The target is a glutaredoxin domain-containing protein from a fungus of uncertain classification. Its site is a patch of helices and loops, addressed here by an 83-residue minibinder.

Target sequence: MSRAALDKINQLIASNAVMVFSKSYCPYCRRAKGALDDLKVAYNALELDMTNDGSDLQAALKELTGQRTVPNIFIHQKHIGGCDDLLAGITNQSVQQLLTSKST

Starting binder: GFSREERRFLREVGRLLERMLRGEAPLEYFELMRRHPRYANRVMRLAPLPSLDDPDITPEEFVRYLAESGYARRLAEAVRRAQ

The two are predicted to dock like this:
Amino acid sequence: MSRAALDKINQLIASNAVMVFSKSYCPYCRRAKGALDDLKVAYNALELDMTNDGSDLQAALKELTGQRTVPNIFIHQKHIGGCDDLLAGITNQSVQQLLTSKST
Amino acid sequence: GFSREERRFLREVGRLLERMLRGEAPLEYFELMRRHPRYANRVMRLAPLPSLDDPDITPEEFVRYLAESGYARRLAEAVRRAQ
């Protein structure tokens, strides 16, 4: 895990209310983005397969969260998880509550 | 209902899915979905995605997985019904 990769991950998480680490060909990433679009939620996404440091960033995400898979989703700096976690949080309203609440 | 443009998109998706079912690995599928995100979002809701926990899967491996998991068949059937 590179220090530069961890710093970049933390900066992206801190500077975006909704941050999605993604791969451009992944249909689960597409589904997660679609669910956010349905909620009319603005998000930022980084396509790990389209950046030179993508594998370093993926390793840093694993170190930070325990998750290597994409999508890897953060809302107000809280680690949501992947596509299934996002969809479950939408179903039980925890995602909507997090989007409207103050950050902790 | 799908619009005329969306039905044209559905026809292209259907052709690529049939190629997958015949054993090809048409990577154009991902390009088509990426180029038309709103249409792709609607199409992908027509069938449930299979489970996958391979974080390093390549695009070619993923196309083969979509075929082998049964997803390509289920989506192709749904696309035909939607036209």

The site centres on target Y25, C26, P27 and Y28, which offer rings and other packing surface. Around them lie polar target residues, including R30, R31, D37 and D38 on a helix and K23, R68 and T69 in loops. All structures here are computed, and each effect on binding is a prediction drawn from the modelled interface, not a measurement. Each mutant is made from the running best, initially the starting binder, and compared with it.

Q: Binder R45, in helix 3, forms a salt bridge with target D38 and a hydrogen bond to the backbone of target G34. Does R45M weaken or strengthen the predicted grip?

A: It weakens it, and the starting binder is retained. The mutant cannot be placed reliably on the target, probably because methionine lacks the charge to pair with D38.

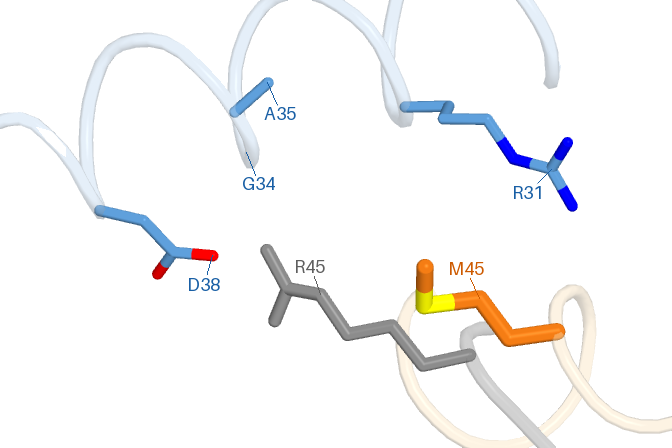
R45M near target R31, G34, A35 and D38, with the old side chain gray, the new one orange and target residues blue. In every panel, a dashed line is a polar contact in that particular model; only those that persist from model to model count as bonds in the text.

Q: In the binder loop between helices 3 and 4, S51 only grazes target Y28 and D53 has no lasting contact. Is S51R/D53P enhancing, neutral or detrimental for predicted affinity?

A: Strongly enhancing, and this mutant becomes the running best. The R51 backbone hydrogen-bonds to Y28, and P53 rests against the same tyrosine. Binder L52 gains contact with target T69, while binder L49 leaves target R31. Proline may stiffen the loop around Y28, though this comparison cannot divide the credit between the changes.

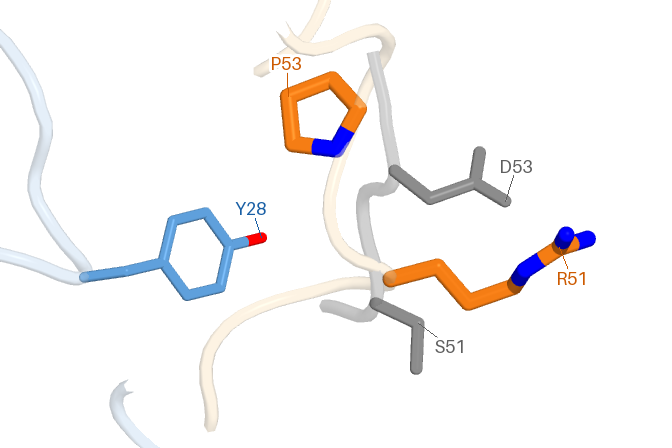
S51R/D53P beside target Y28.

Q: Binder F30, in helix 2, lies against target Y25, and the binder R51 backbone bonds to target Y28. Does F30V/R51V gain or lose affinity?

A: It loses a great deal of predicted affinity and is set aside. No dependable complex emerges. Valine may be too short to reach Y25 or may alter the loop's shape, so either change could be responsible.

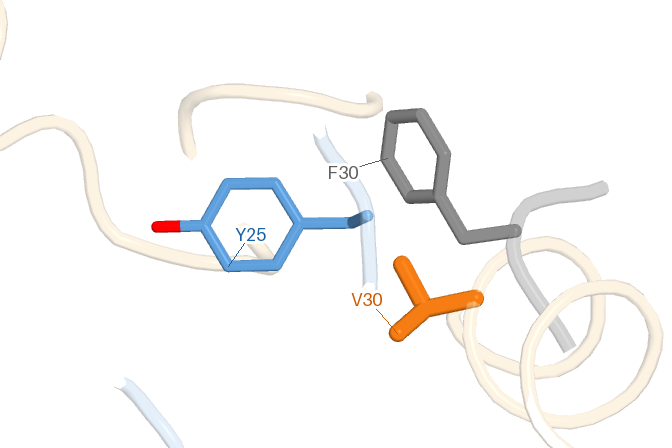
The F30V change beside target Y25.

Q: Binder L66, in helix 4, just brushes target P27. Is L66S expected to bind more tightly or more loosely than the running best?

A: Much more loosely. S66 makes no lasting contact. The hydrogen bonds from binder N41 to target R30 and binder R51 to target Y28 disappear. Binder L52 shifts from target T69 to P27, and binder L49 regains target R31. Such scattered effects suggest that leucine supports the shape of the binding face.

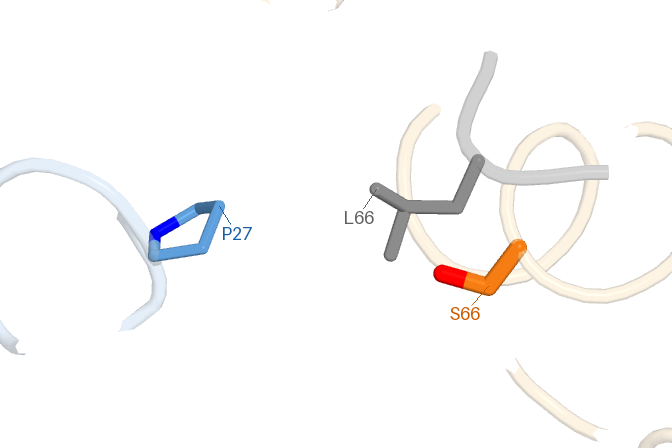
L66S beside target P27.

Q: Binder P59, in helix 4, sits against target Y25, while A82, in helix 5, has no consistent target partner. Briefly, what does P59F/A82L do to predicted binding?

A: It impairs it severely, leaving the binder's placement uncertain. Phenylalanine may crowd Y25 where the compact proline fits, but a contribution from A82L cannot be excluded.

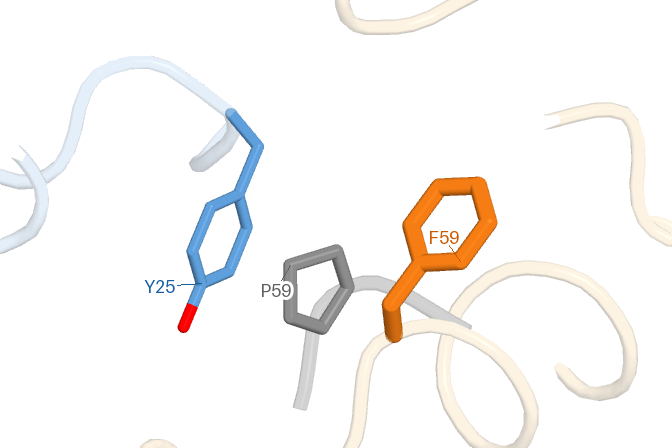
The P59F change beside target Y25.

Q: Binder N41, in helix 3, hydrogen-bonds to target R30 and D37, and binder loop residue L49 covers target P27 and Y28. Does N41K/L49F weaken or strengthen the grip?

A: It greatly weakens the predicted grip, and no trustworthy arrangement is found. Lysine could be repelled by R30, and phenylalanine could overfill the leucine's space. Their effects cannot be separated here.

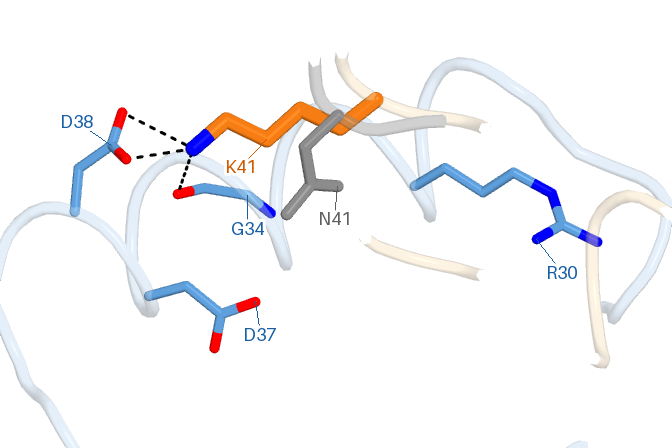
The N41K change near target R30, G34, D37 and D38.

Q: Binder loop residue R51 bonds to target Y28 through its backbone. Is the reversion R51S enhancing, neutral or detrimental?

A: Detrimental to predicted affinity, so R51 stays. Serine keeps the same backbone bond, and the contacts do not explain the loss. Since P53 is still present, arginine appears to supply some of the benefit of S51R/D53P.

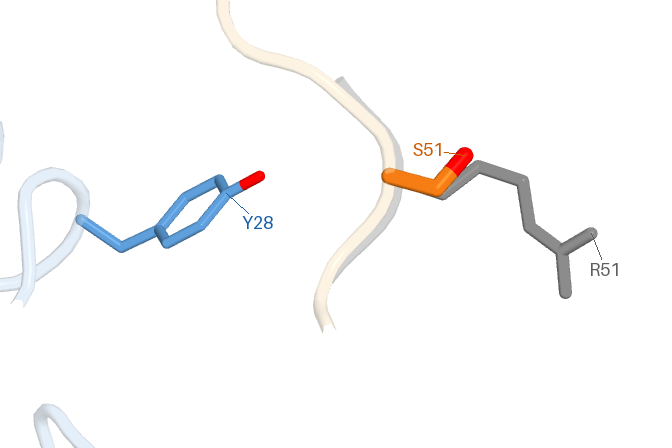
R51S beside target Y28.

Q: Binder loop residue D56 makes a salt bridge with target R68. Does D56H gain or lose affinity compared with the running best?

A: Its computed affinity falls sharply, and the mutant has no well-defined position on the target. Histidine is bulkier and mostly neutral, so it probably cannot replace the charge pair.

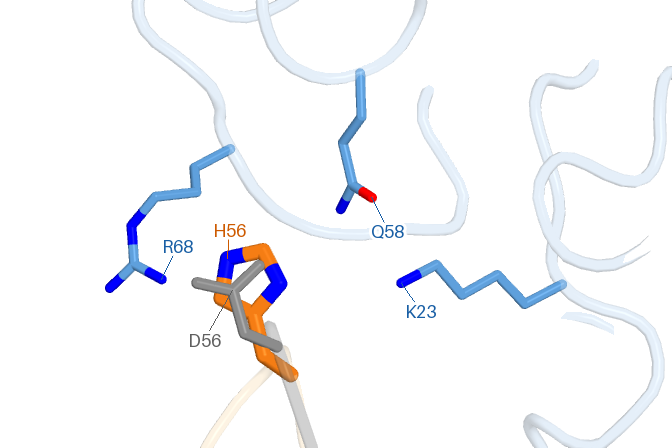
D56H near target K23, Q58 and R68.

Q: D56L gives that same partner of target R68 a hydrophobic side chain. Does this mutant bind more tightly or more loosely?

A: Far more loosely, by prediction. L56 only skims target K23, Q58 and R68. Packing is also lost between binder A40 and target R30, binder P55 and target R68, and binder F62 and target C26. Leucine seems poorly suited to these polar neighbours, and the salt bridge may help seat the wider interface.

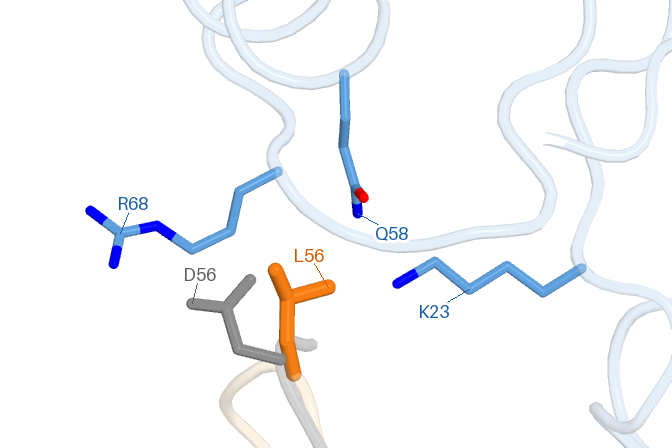
D56L near target K23, Q58 and R68.

Q: D56P exchanges the aspartate facing target R68 for proline. Briefly, what happens to binding?

A: Predicted binding is badly impaired, with no convincing bound structure. Proline may distort the loop, but the simplest reading is that it, like histidine and leucine, removes the negative charge. D56 is kept.

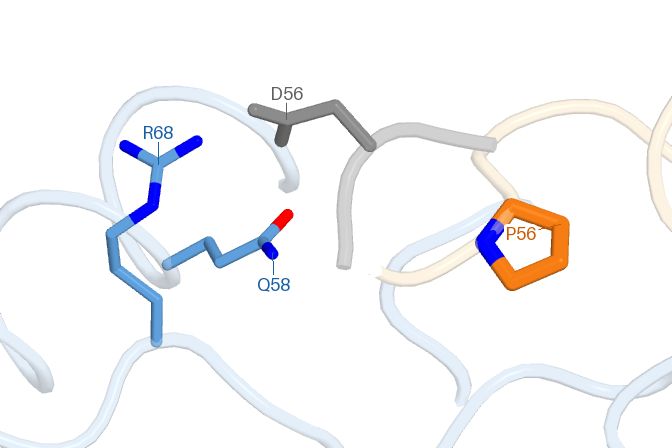
D56P, laid onto the earlier design's pose, near target Q58 and R68.

Q: Binder P37, in helix 3, makes only glancing contact with target R30. Does P37D weaken or strengthen the grip?

A: It weakens the modelled grip greatly, and the docking becomes unreliable. So faint a contact does not explain this, especially as aspartate might attract R30. Perhaps proline helps set the local backbone geometry.

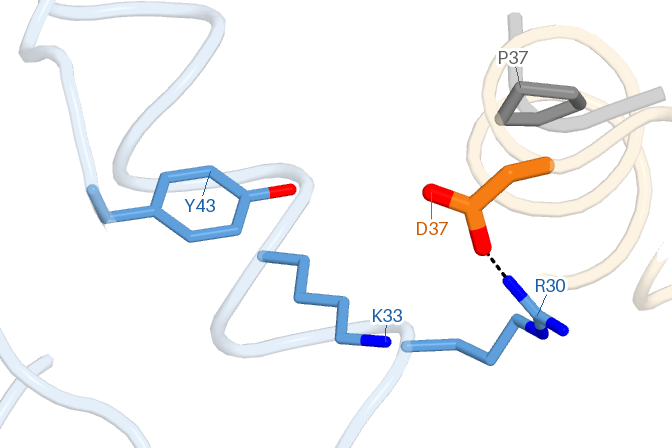
P37D near target R30, K33 and Y43.

Q: In the running best, binder R45 pairs with target D38 but also lies near the like charge of target R31. In this background, is R45M enhancing, neutral or detrimental?

A: Strongly detrimental to predicted affinity, again without a reliable complex. Any relief from repulsion by R31 seems to be outweighed by losing the salt bridge.

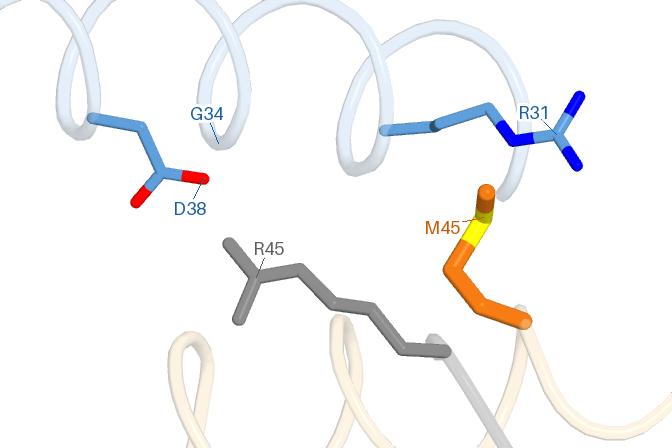
R45M near target R31, G34 and D38.

Q: Binder R45 bridges to target D38, and binder P59 leans on target Y25. Does R45H/P59V gain or lose affinity?

A: It is predicted to lose heavily, and where it would sit is unclear. A shorter, mostly neutral histidine probably fails to pair with D38, consistent with R45M, although replacing the proline may also hurt.

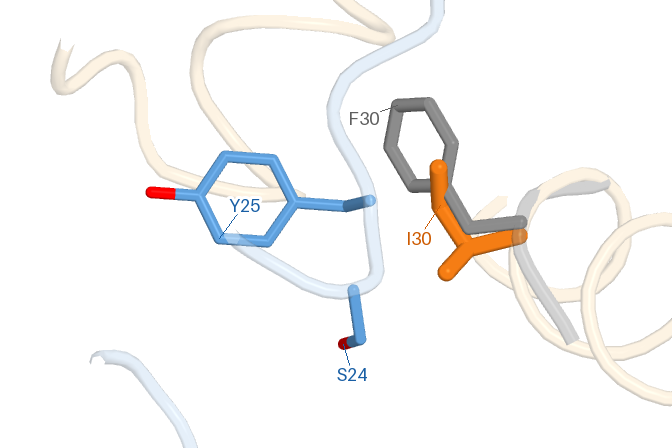
The R45H change, laid onto the earlier design's pose, near target R31, G34 and D38.

Q: Binder F30 sets its ring against target Y25. Is F30I expected to bind more tightly or more loosely?

A: Much more loosely, with no credible placement. This mutant isolates position 30 and suggests that hydrophobicity alone is insufficient there. Isoleucine, like valine, branches near the backbone and lacks the reach and flat face of phenylalanine.

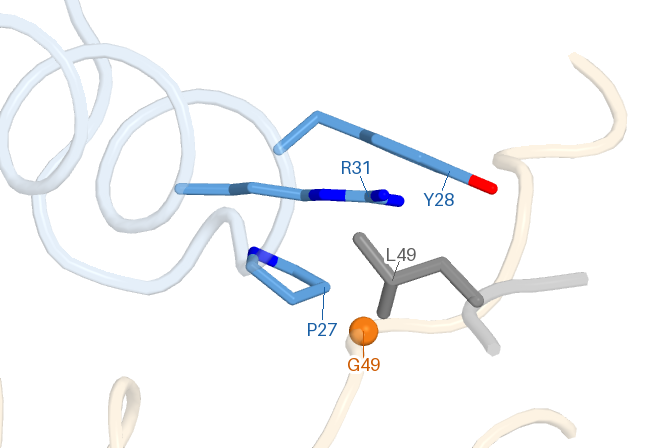
F30I, laid onto the earlier design's pose, beside target S24 and Y25.

Q: Binder L49 nestles against target P27 and Y28. Briefly, how does L49G affect binding?

A: It severely impairs computed binding, and the bound arrangement is left in doubt. Glycine removes the side chain, which probably both uncovers those rings and loosens the loop.

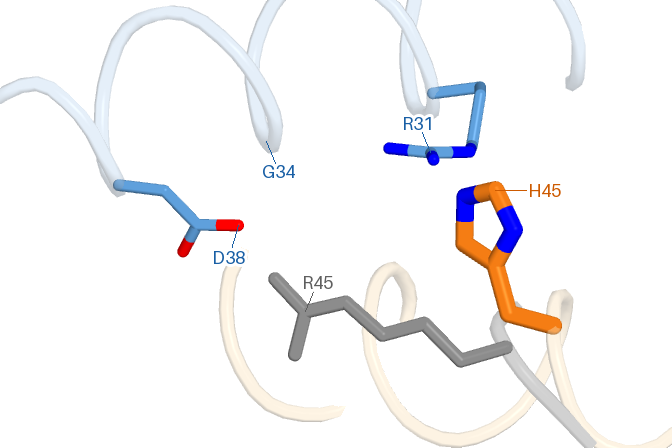
L49G near target P27, Y28 and R31.

Q: Binder F62, in helix 4, spans target Y25, C26, P27 and Y28. Does F62M weaken or strengthen the grip?

A: It greatly strengthens the predicted grip, and F62M joins S51R/D53P in the running best. M62 touches just Y25 and P27. Binder L49 regains target R31, and binder D56 adds a hydrogen bond to target Q58. Meanwhile binder A40, R51 and L52 lose their respective contacts with target R30, Y28 and T69. The flexible methionine may let the surfaces settle together more comfortably, so touching more residues need not mean a better fit.

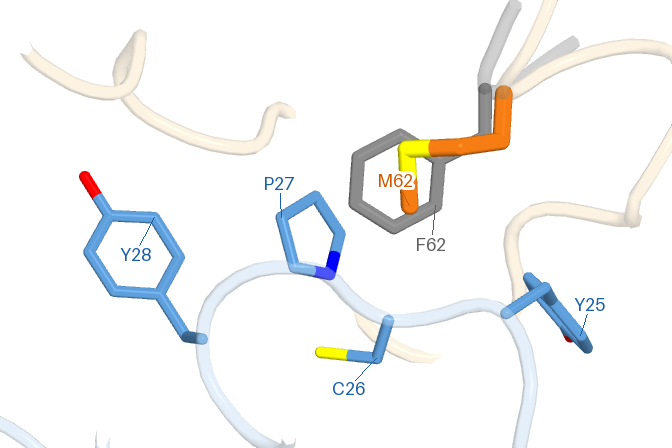
F62M beside target Y25, C26, P27 and Y28.

Q: Binder loop residue L52 rests on target Y28. Is L52Q enhancing, neutral or detrimental?

A: Enhancing for predicted affinity, and this mutant becomes the running best. Q52 still lies on Y28 and adds a hydrogen bond to the backbone of target V70. The binder R51 backbone bond to Y28 returns, and binder P53 settles against that ring. Glutamine likely suits this spot because its carbon chain packs while its amide reaches a polar partner.

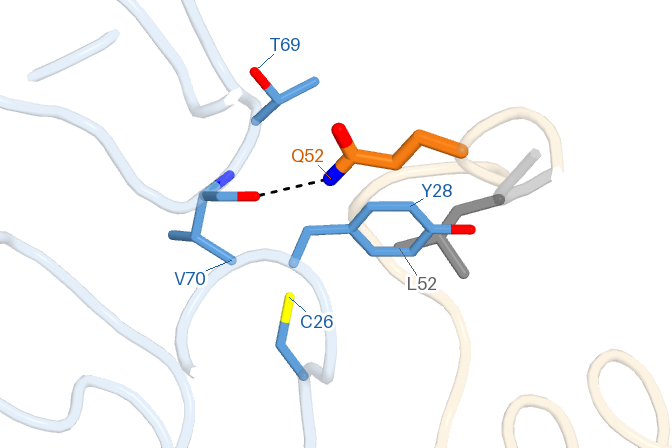
L52Q near target C26, Y28, T69 and V70.

The best design overall carries S51R/L52Q/D53P/F62M. Its modelled interface is confident, and it is predicted to bind far better than the starting binder.

Final binder: GFSREERRFLREVGRLLERMLRGEAPLEYFELMRRHPRYANRVMRLAPLPRQPDPDITPEEMVRYLAESGYARRLAEAVRRAQ

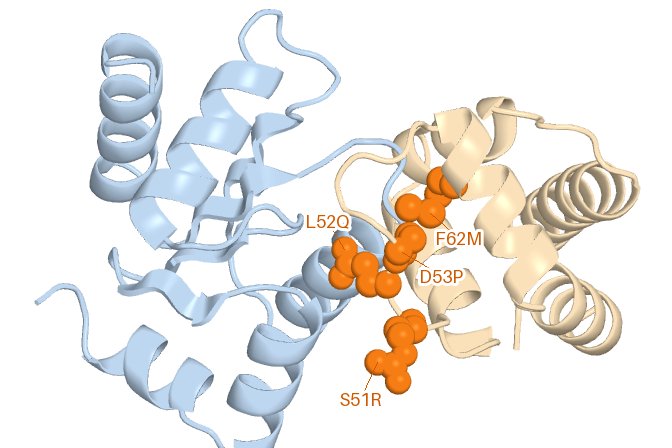
The whole final complex, with the target pale blue, the binder pale orange and the side chains that differ from the start as orange spheres.

The predictions favor a binder that closely covers target Y25, P27 and Y28. That means an aromatic ring at binder position 30, leucine at 49 and flexible methionine at 62, with M44 and P59 adding to the modelled packing. Around target Y28 they favor a binder loop with arginine at 51, proline at 53 and a glutamine at 52 that also reaches the target V70 backbone. The backbones of binder P50, R51, P55 and I57 supply hydrogen bonds, so loop shape probably matters too.

At the polar edges, the predictions favor matched partners: positive binder R45 for target D38, negative binder D56 for target R68 and Q58, and probably the neutral amide of binder N41 for target R30 and D37. They argue against removing either charge, putting short branched residues at binder position 30, or stripping the side chain from 49. They also favor keeping binder P37 and L66, which hardly meet the target but may hold the binding face in shape.